# Nanobody substitutions against aphid SUMO

The binder covers a lysine-rich face of the small ubiquitin-related modifier (SUMO) from Aphidinae, where strands, a loop and a helix meet. It is a 118-residue nanobody (VHH), numbered sequentially along the chain rather than by an antibody scheme.

Target: MAVVKSDAHEKINLKVLSQNNAVVQFKIKKHAYLKKLMNAYCERSGLAMGTVRFRYNGQVISEADTPSSLDMEEGDTIEVYQQQTGGQNIFLDYY

Starting design: QVKLEESGGGLVQAGGSLRLSCAASGSVSSIDTVGWFRQAPGKEREFVADIYLSDGRTYYADSVKGRFTIYRDNYKNTVYLQMNSLKPEDTAVYYCNADDKTGELSYWGQGTQVTVSS

Co-folded model of the target and the binder:
């Protein structure tokens, strides 16, 4: 039997790149919600989902996006960033 | 661990119908997706249909749209593939496949033969 890859849209490999240059690789169906990948990454990394953002080509990925909806290809990279938190200003220099 | 067992294959004349069953046992609460693939002699295994257990969303290969329906039985941990208007080109071994919720584990059944004669 000749080994010819089918036109499988079923799964592609994606890389998740952290700010410290660590990479975790995921294999995911092209029609699966990316929240599956994001949840799996957070679980493996000990992170709460609400503390990070995932971006593809500079755009924040929503949980309802899929590899197909974002036109992702085999070997593409998703970047994960710590969610920016607001600060409080305390003005204590008045007498 | 999840085990998958297919049944319902057989010989049928063109234009006929069959219903395949995929019964899951073991740690079935860990599964998020169940689907069917098929492999004809001399060809690569190809996707047929899948269903997401959380919300019932389904996806079909173009070659089977309108003829095949995937659905589940909420009470039996079983997913069905209703195959109508069968054609000789649907002849293949049909495999049940399940993916877990993390995406790291994938399970396969042993396959069930479907033969469609003209």

All structures and outcomes here are computed, and none has been checked by experiment. Each variant is built on the current lead and compared with it, and every substitution is in the binder.

## T33D and S54E

T33 in CDR1 grazes target K29, while S54 in CDR2 has no stable contact. Together, T33D and S54E leave the predicted hold tighter, and this variant becomes the current lead.

D33 forms a salt bridge with target K29, and E54 forms one with target K35. The pose shifts: binder D55 and N97 gain hydrogen bonds, while binder Y52 loses one to target H31. Pairing acids with lysines probably helps, though neither substitution can be credited separately.

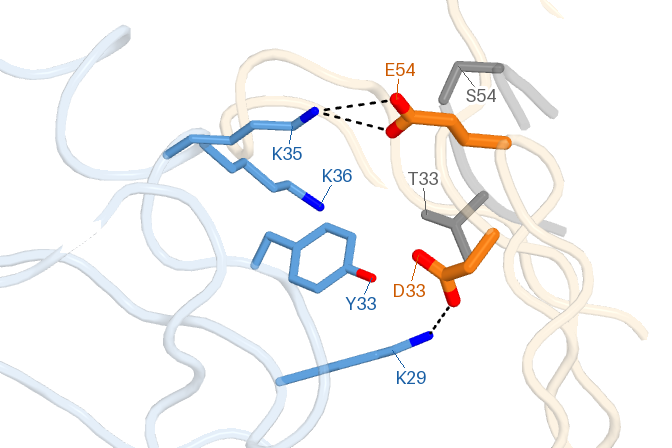
T33D and S54E with target K29, Y33, K35 and K36, showing old side chains in gray, new ones in orange and target residues in blue. Each close-up shows one of several predicted models, with close polar atoms joined by dashes; some don't hold up in repeat predictions, and the text doesn't count them.

## Y52F and S106H

Y52 in CDR2 rests against target H31 and A32 and hydrogen-bonds to the A32 backbone. S106 in CDR3 brushes target K11. The Y52F/S106H form is predicted to grip about as tightly, so the lead stands.

F52 keeps the ring contacts without the hydrogen bond, and H106 only skims target K11 and K27. The tyrosine hydroxyl appears dispensable.

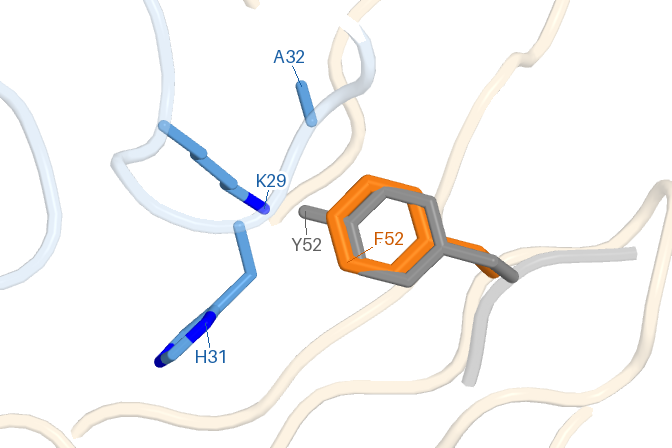
Y52F with target K29, H31 and A32.

## R57S

R57 in CDR2 lies against target Y33 and hydrogen-bonds to it and to the target H31 backbone. For predicted binding, R57S is highly detrimental and is dropped.

No reliable pose emerges. Arginine's long chain and hydrogen-bonding tip probably anchor this target loop in a way serine cannot.

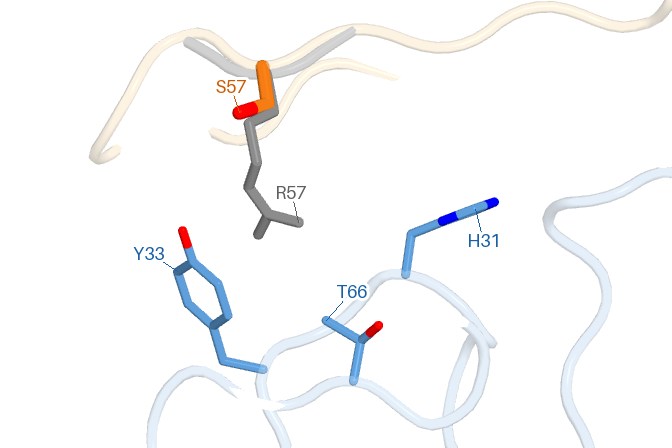
R57S laid onto the earlier design's pose, with target H31, Y33 and T66.

## R57L and G103A

R57L replaces the same arginine, and G103A changes a CDR3 glycine that lightly touches target K27 and K36. Predicted engagement fades sharply, and neither is kept.

Again the binder cannot be placed confidently. Leucine lacks arginine's hydrogen-bond donors, which could suffice to explain this, leaving the effect of G103A unknown.

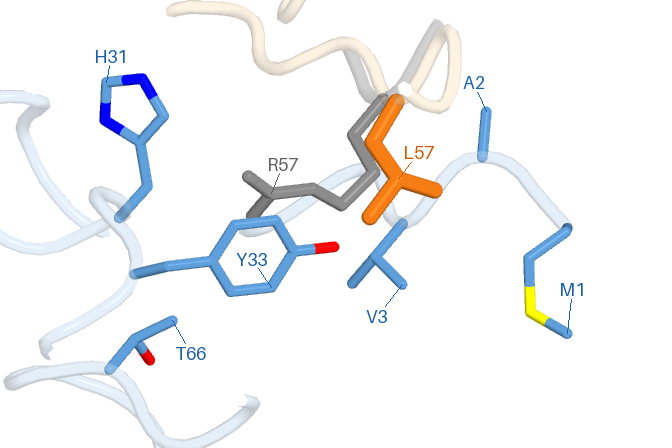
R57L with target M1, A2, V3, H31, Y33 and T66.

## K101E

K101 in CDR3 makes only glancing contact with target K36. K101E leaves the modelled hold looser and is set aside.

E101 lies against K36 without forming a salt bridge. The contacts do not explain the loss, but an acid near a lysine is evidently no guarantee of improvement.

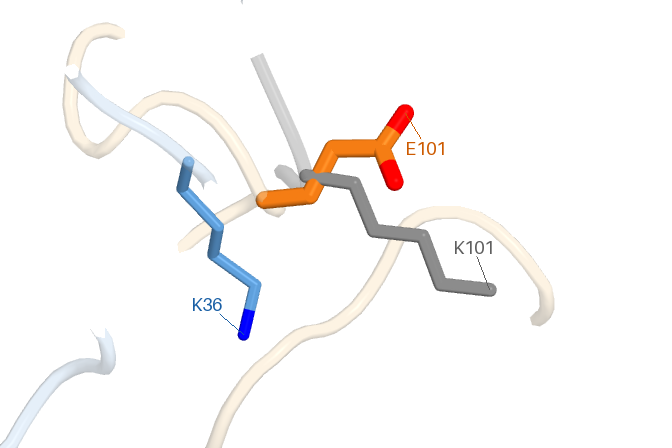
K101E with target K36.

## D99E

D99 in CDR3 forms salt bridges with target K11 and K29. The D99E form is expected to grip about as tightly, and the lead is unchanged.

E99 keeps both bridges and also reaches target K36, while binder N97 loses its hydrogen bond to target K29. Gains and losses may cancel.

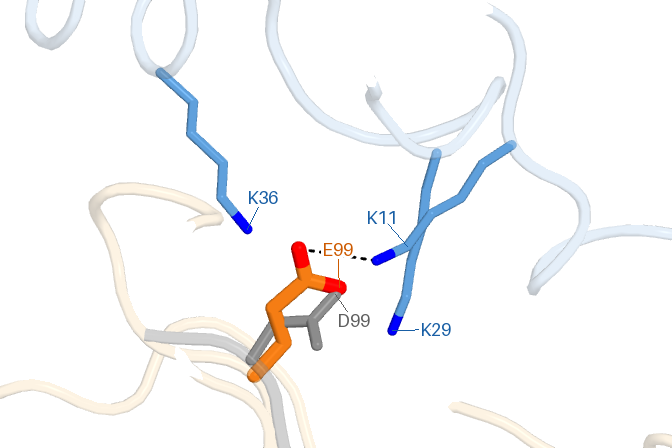
D99E with target K11, K29 and K36.

## E54L and K101L

E54 pairs with target K35, and K101 grazes target K36. For computed binding, E54L with K101L is detrimental, so both are discarded.

L54 settles against target Y33, L101 remains peripheral, and the pose shifts. New contacts with target A8 and H9 apparently fail to compensate. The lost salt bridge is a plausible cause, but K101L may contribute.

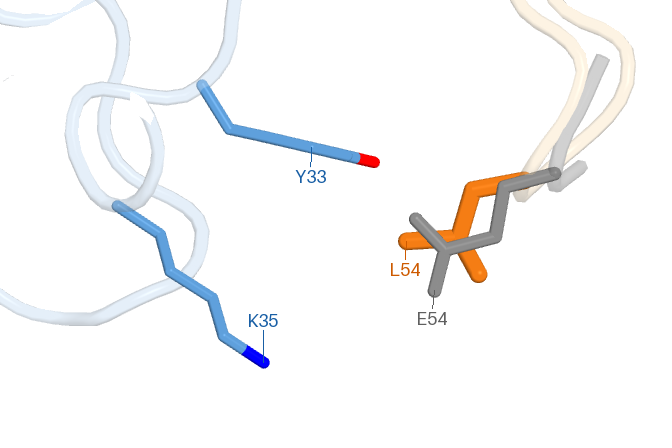
E54L with target Y33 and K35.

## E54R

E54R reverses the charge of the residue paired with target K35. Engagement is predicted to fade, and the lead keeps E54.

R54 finds no lasting partner. This single substitution supports the value of an acid here, since arginine forfeits the salt bridge and may be repelled by the lysine.

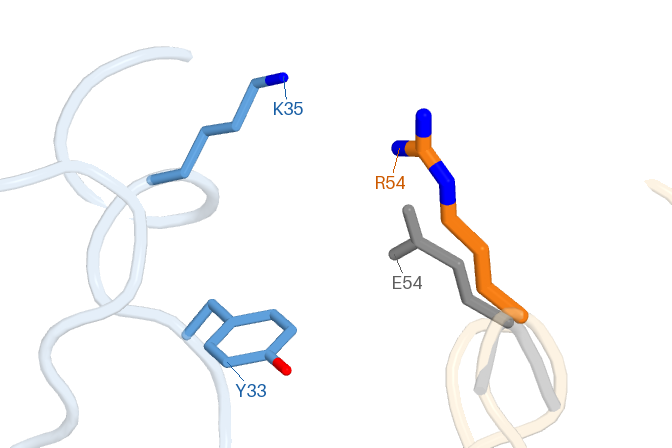
E54R with target Y33 and K35.

## Y52F and G103I

Y52 contacts target H31 and A32, while G103 only brushes target K27 and K36. Y52F with G103I leaves the predicted hold tighter, making this the current lead.

F52 retains the ring contacts. I103 nestles against target F26 on a strand and K36, L37 and A40 on the helix. Covering this largely nonpolar patch is a likely source of the gain, given that Y52F earlier belonged to a neutral pair, although neither substitution is tested alone.

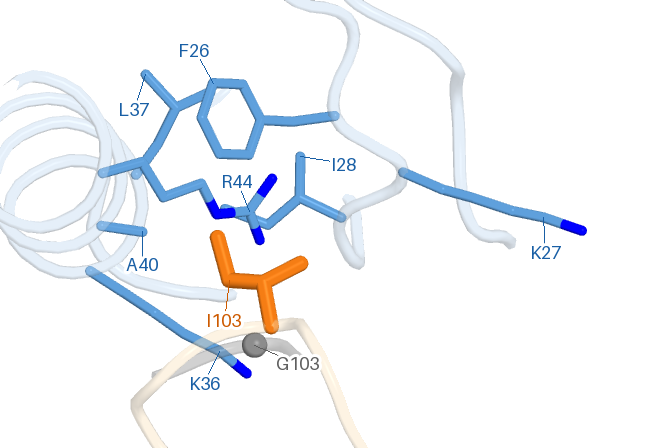
G103I with target F26, K27, I28, K36, L37, A40 and R44.

## K101E and I103Q

K101 sits at the edge of target K36, and I103 covers the patch around target F26. The K101E/I103Q form is modelled as gripping less tightly and is not retained.

Q103 makes no stable contact, the pose shifts, and binder D100 loses its backbone hydrogen bond to target K36. A polar amide probably suits the patch poorly, but K101E is also unfavorable by itself.

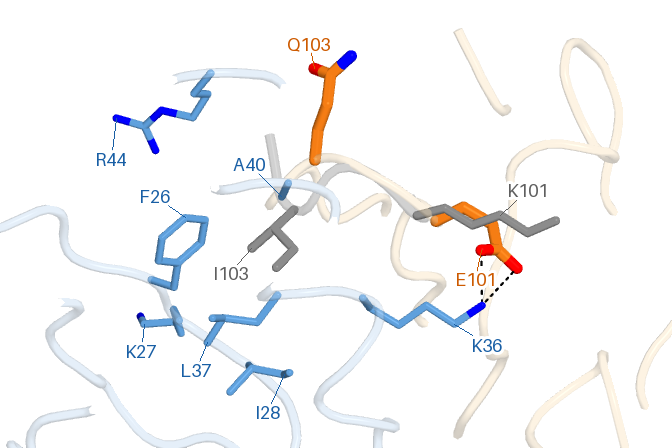
I103Q and K101E with target F26, K36, L37 and A40 among the residues drawn.

## D32Y and I103W

D32 in CDR1 lies against target K36 and forms a salt bridge with it, while I103 occupies the nonpolar patch. For predicted binding, D32Y with I103W is strongly detrimental, and the lead stays.

Y32 touches target A32 and K36 but cannot form the bridge. W103 contacts only target F26, suggesting that it is too bulky to fit. Either change could be responsible.

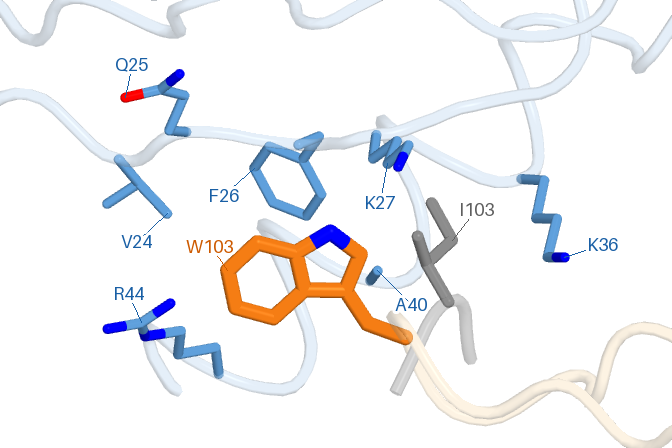
I103W with target F26, K27, K36, A40 and R44 among the residues drawn.

## R57F and D100Q

R57 holds target H31 and Y33, and D100 in CDR3 hydrogen-bonds through its backbone to target K36. With R57F and D100Q, computed engagement falls steeply, so neither is adopted.

No trustworthy pose results, as with the other R57 replacements. An aromatic ring seems unable to stand in for arginine, and D100Q cannot be judged separately.

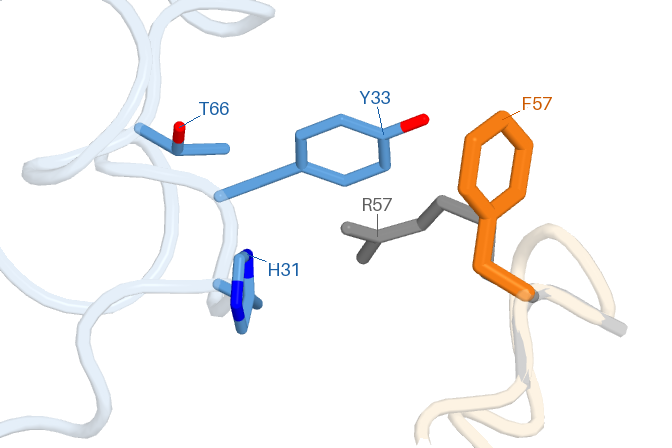
R57F laid onto the earlier design's pose, with target H31, Y33 and T66.

## D32Y and E104L

D32 pairs with target K36, and E104 in CDR3 pairs with target R44. D32Y with E104L leaves the expected hold far looser, and both are dropped.

Y32 gains a hydrogen bond to the target Y33 backbone, but both salt bridges disappear and L104 has no steady contact. Both variants containing D32Y fare very poorly, which suggests that this acid matters, without isolating it.

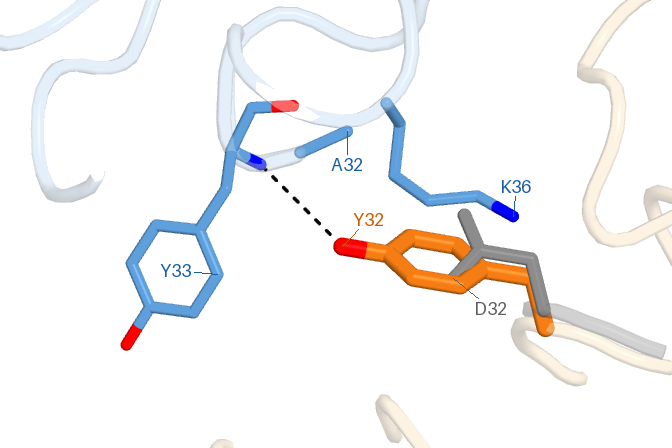
D32Y with target A32, Y33 and K36.

## D100L

D100 contacts target K36 only through a backbone hydrogen bond. The D100L form is predicted to grip more tightly and becomes the current lead.

L100 keeps that bond and adds no side-chain contact. Binder E104 leaves target R44 to lie against target K27 and hydrogen-bond to its backbone. The benefit may therefore be indirect, arising from how CDR3 sits.

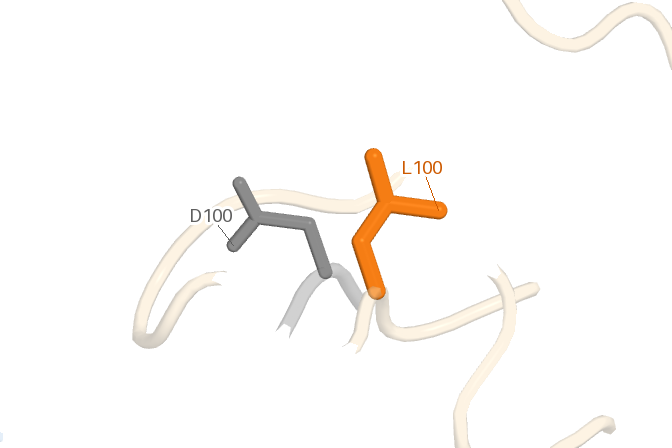
D100L, with no target residue close enough to be drawn.

## D99E and S106D

D99 bridges target K11 and K29, while S106 now has no stable contact. For modelled binding, D99E with S106D is roughly neutral, so the lead is retained.

E99 bridges target K11 and K36 and still touches K29, while D106 finds no partner. Either acid seems adequate at position 99, perhaps because several lysines are within reach.

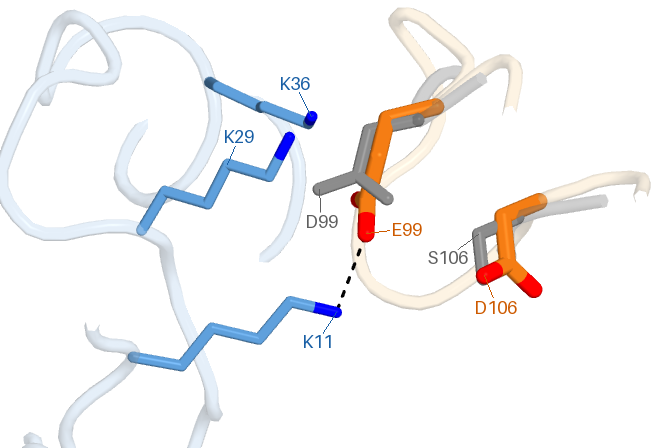
D99E and S106D with target K11, K29 and K36.

## D99E and I103Y

D99 pairs with target K11 and K29, and I103 now contacts target F26, I28, K36, L37 and A40. With D99E and I103Y, predicted engagement fades greatly, and neither is carried forward.

E99 again bridges target K11 and K36. Y103 hydrogen-bonds to the target K27 backbone but misses I28 and L37, and binder E104 loses its K27 contacts. Since D99E is about neutral alone, a poorly fitting tyrosine is the likelier cause.

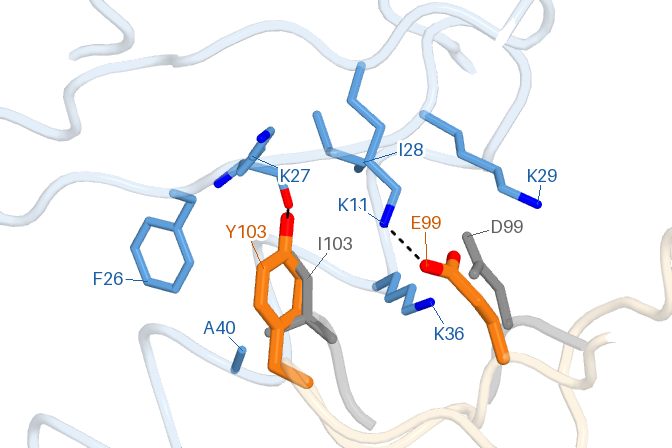
I103Y and D99E with target K11, F26, K27, I28, K29, K36 and A40.

## The final design and what the target favors

The best design carries T33D, Y52F, S54E, D100L and G103I. Its predicted binding is far better than that of the starting design, with moderate confidence in the interface.

Final design: QVKLEESGGGLVQAGGSLRLSCAASGSVSSIDDVGWFRQAPGKEREFVADIFLEDGRTYYADSVKGRFTIYRDNYKNTVYLQMNSLKPEDTAVYYCNADLKTIELSYWGQGTQVTVSS

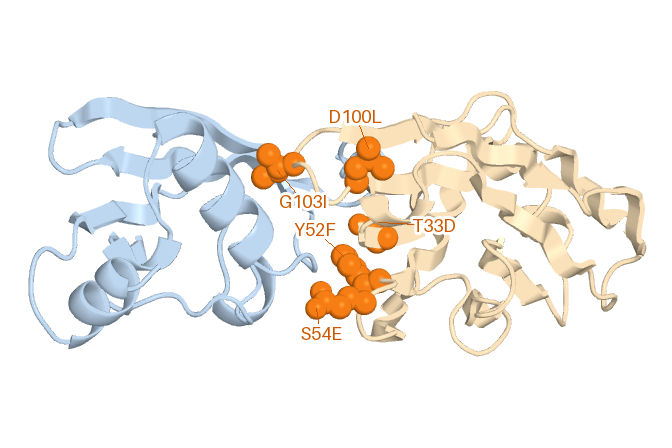
The whole final complex, with the target in pale blue, the binder in pale orange and side chains that differ from the start as orange spheres.

The predictions favor acids placed to pair with the target's lysines: binder D32 with K36, D33 and D50 with K29, E54 with K35, and D or E at position 99 with K11 and a neighboring lysine. Along the target loop from H31 to Y33, they favor arginine at binder position 57 and accept either tyrosine or phenylalanine at 52.

In CDR3, they favor isoleucine at 103 for the target patch formed by F26, I28, L37 and A40. They also prefer leucine to aspartate at 100, with binder E104 resting against target K27.

They argue against replacing binder R57, reversing the charge at 54 or putting glutamate at 101. On evidence from paired substitutions, they also disfavor tyrosine at 32 and polar or large aromatic side chains at 103.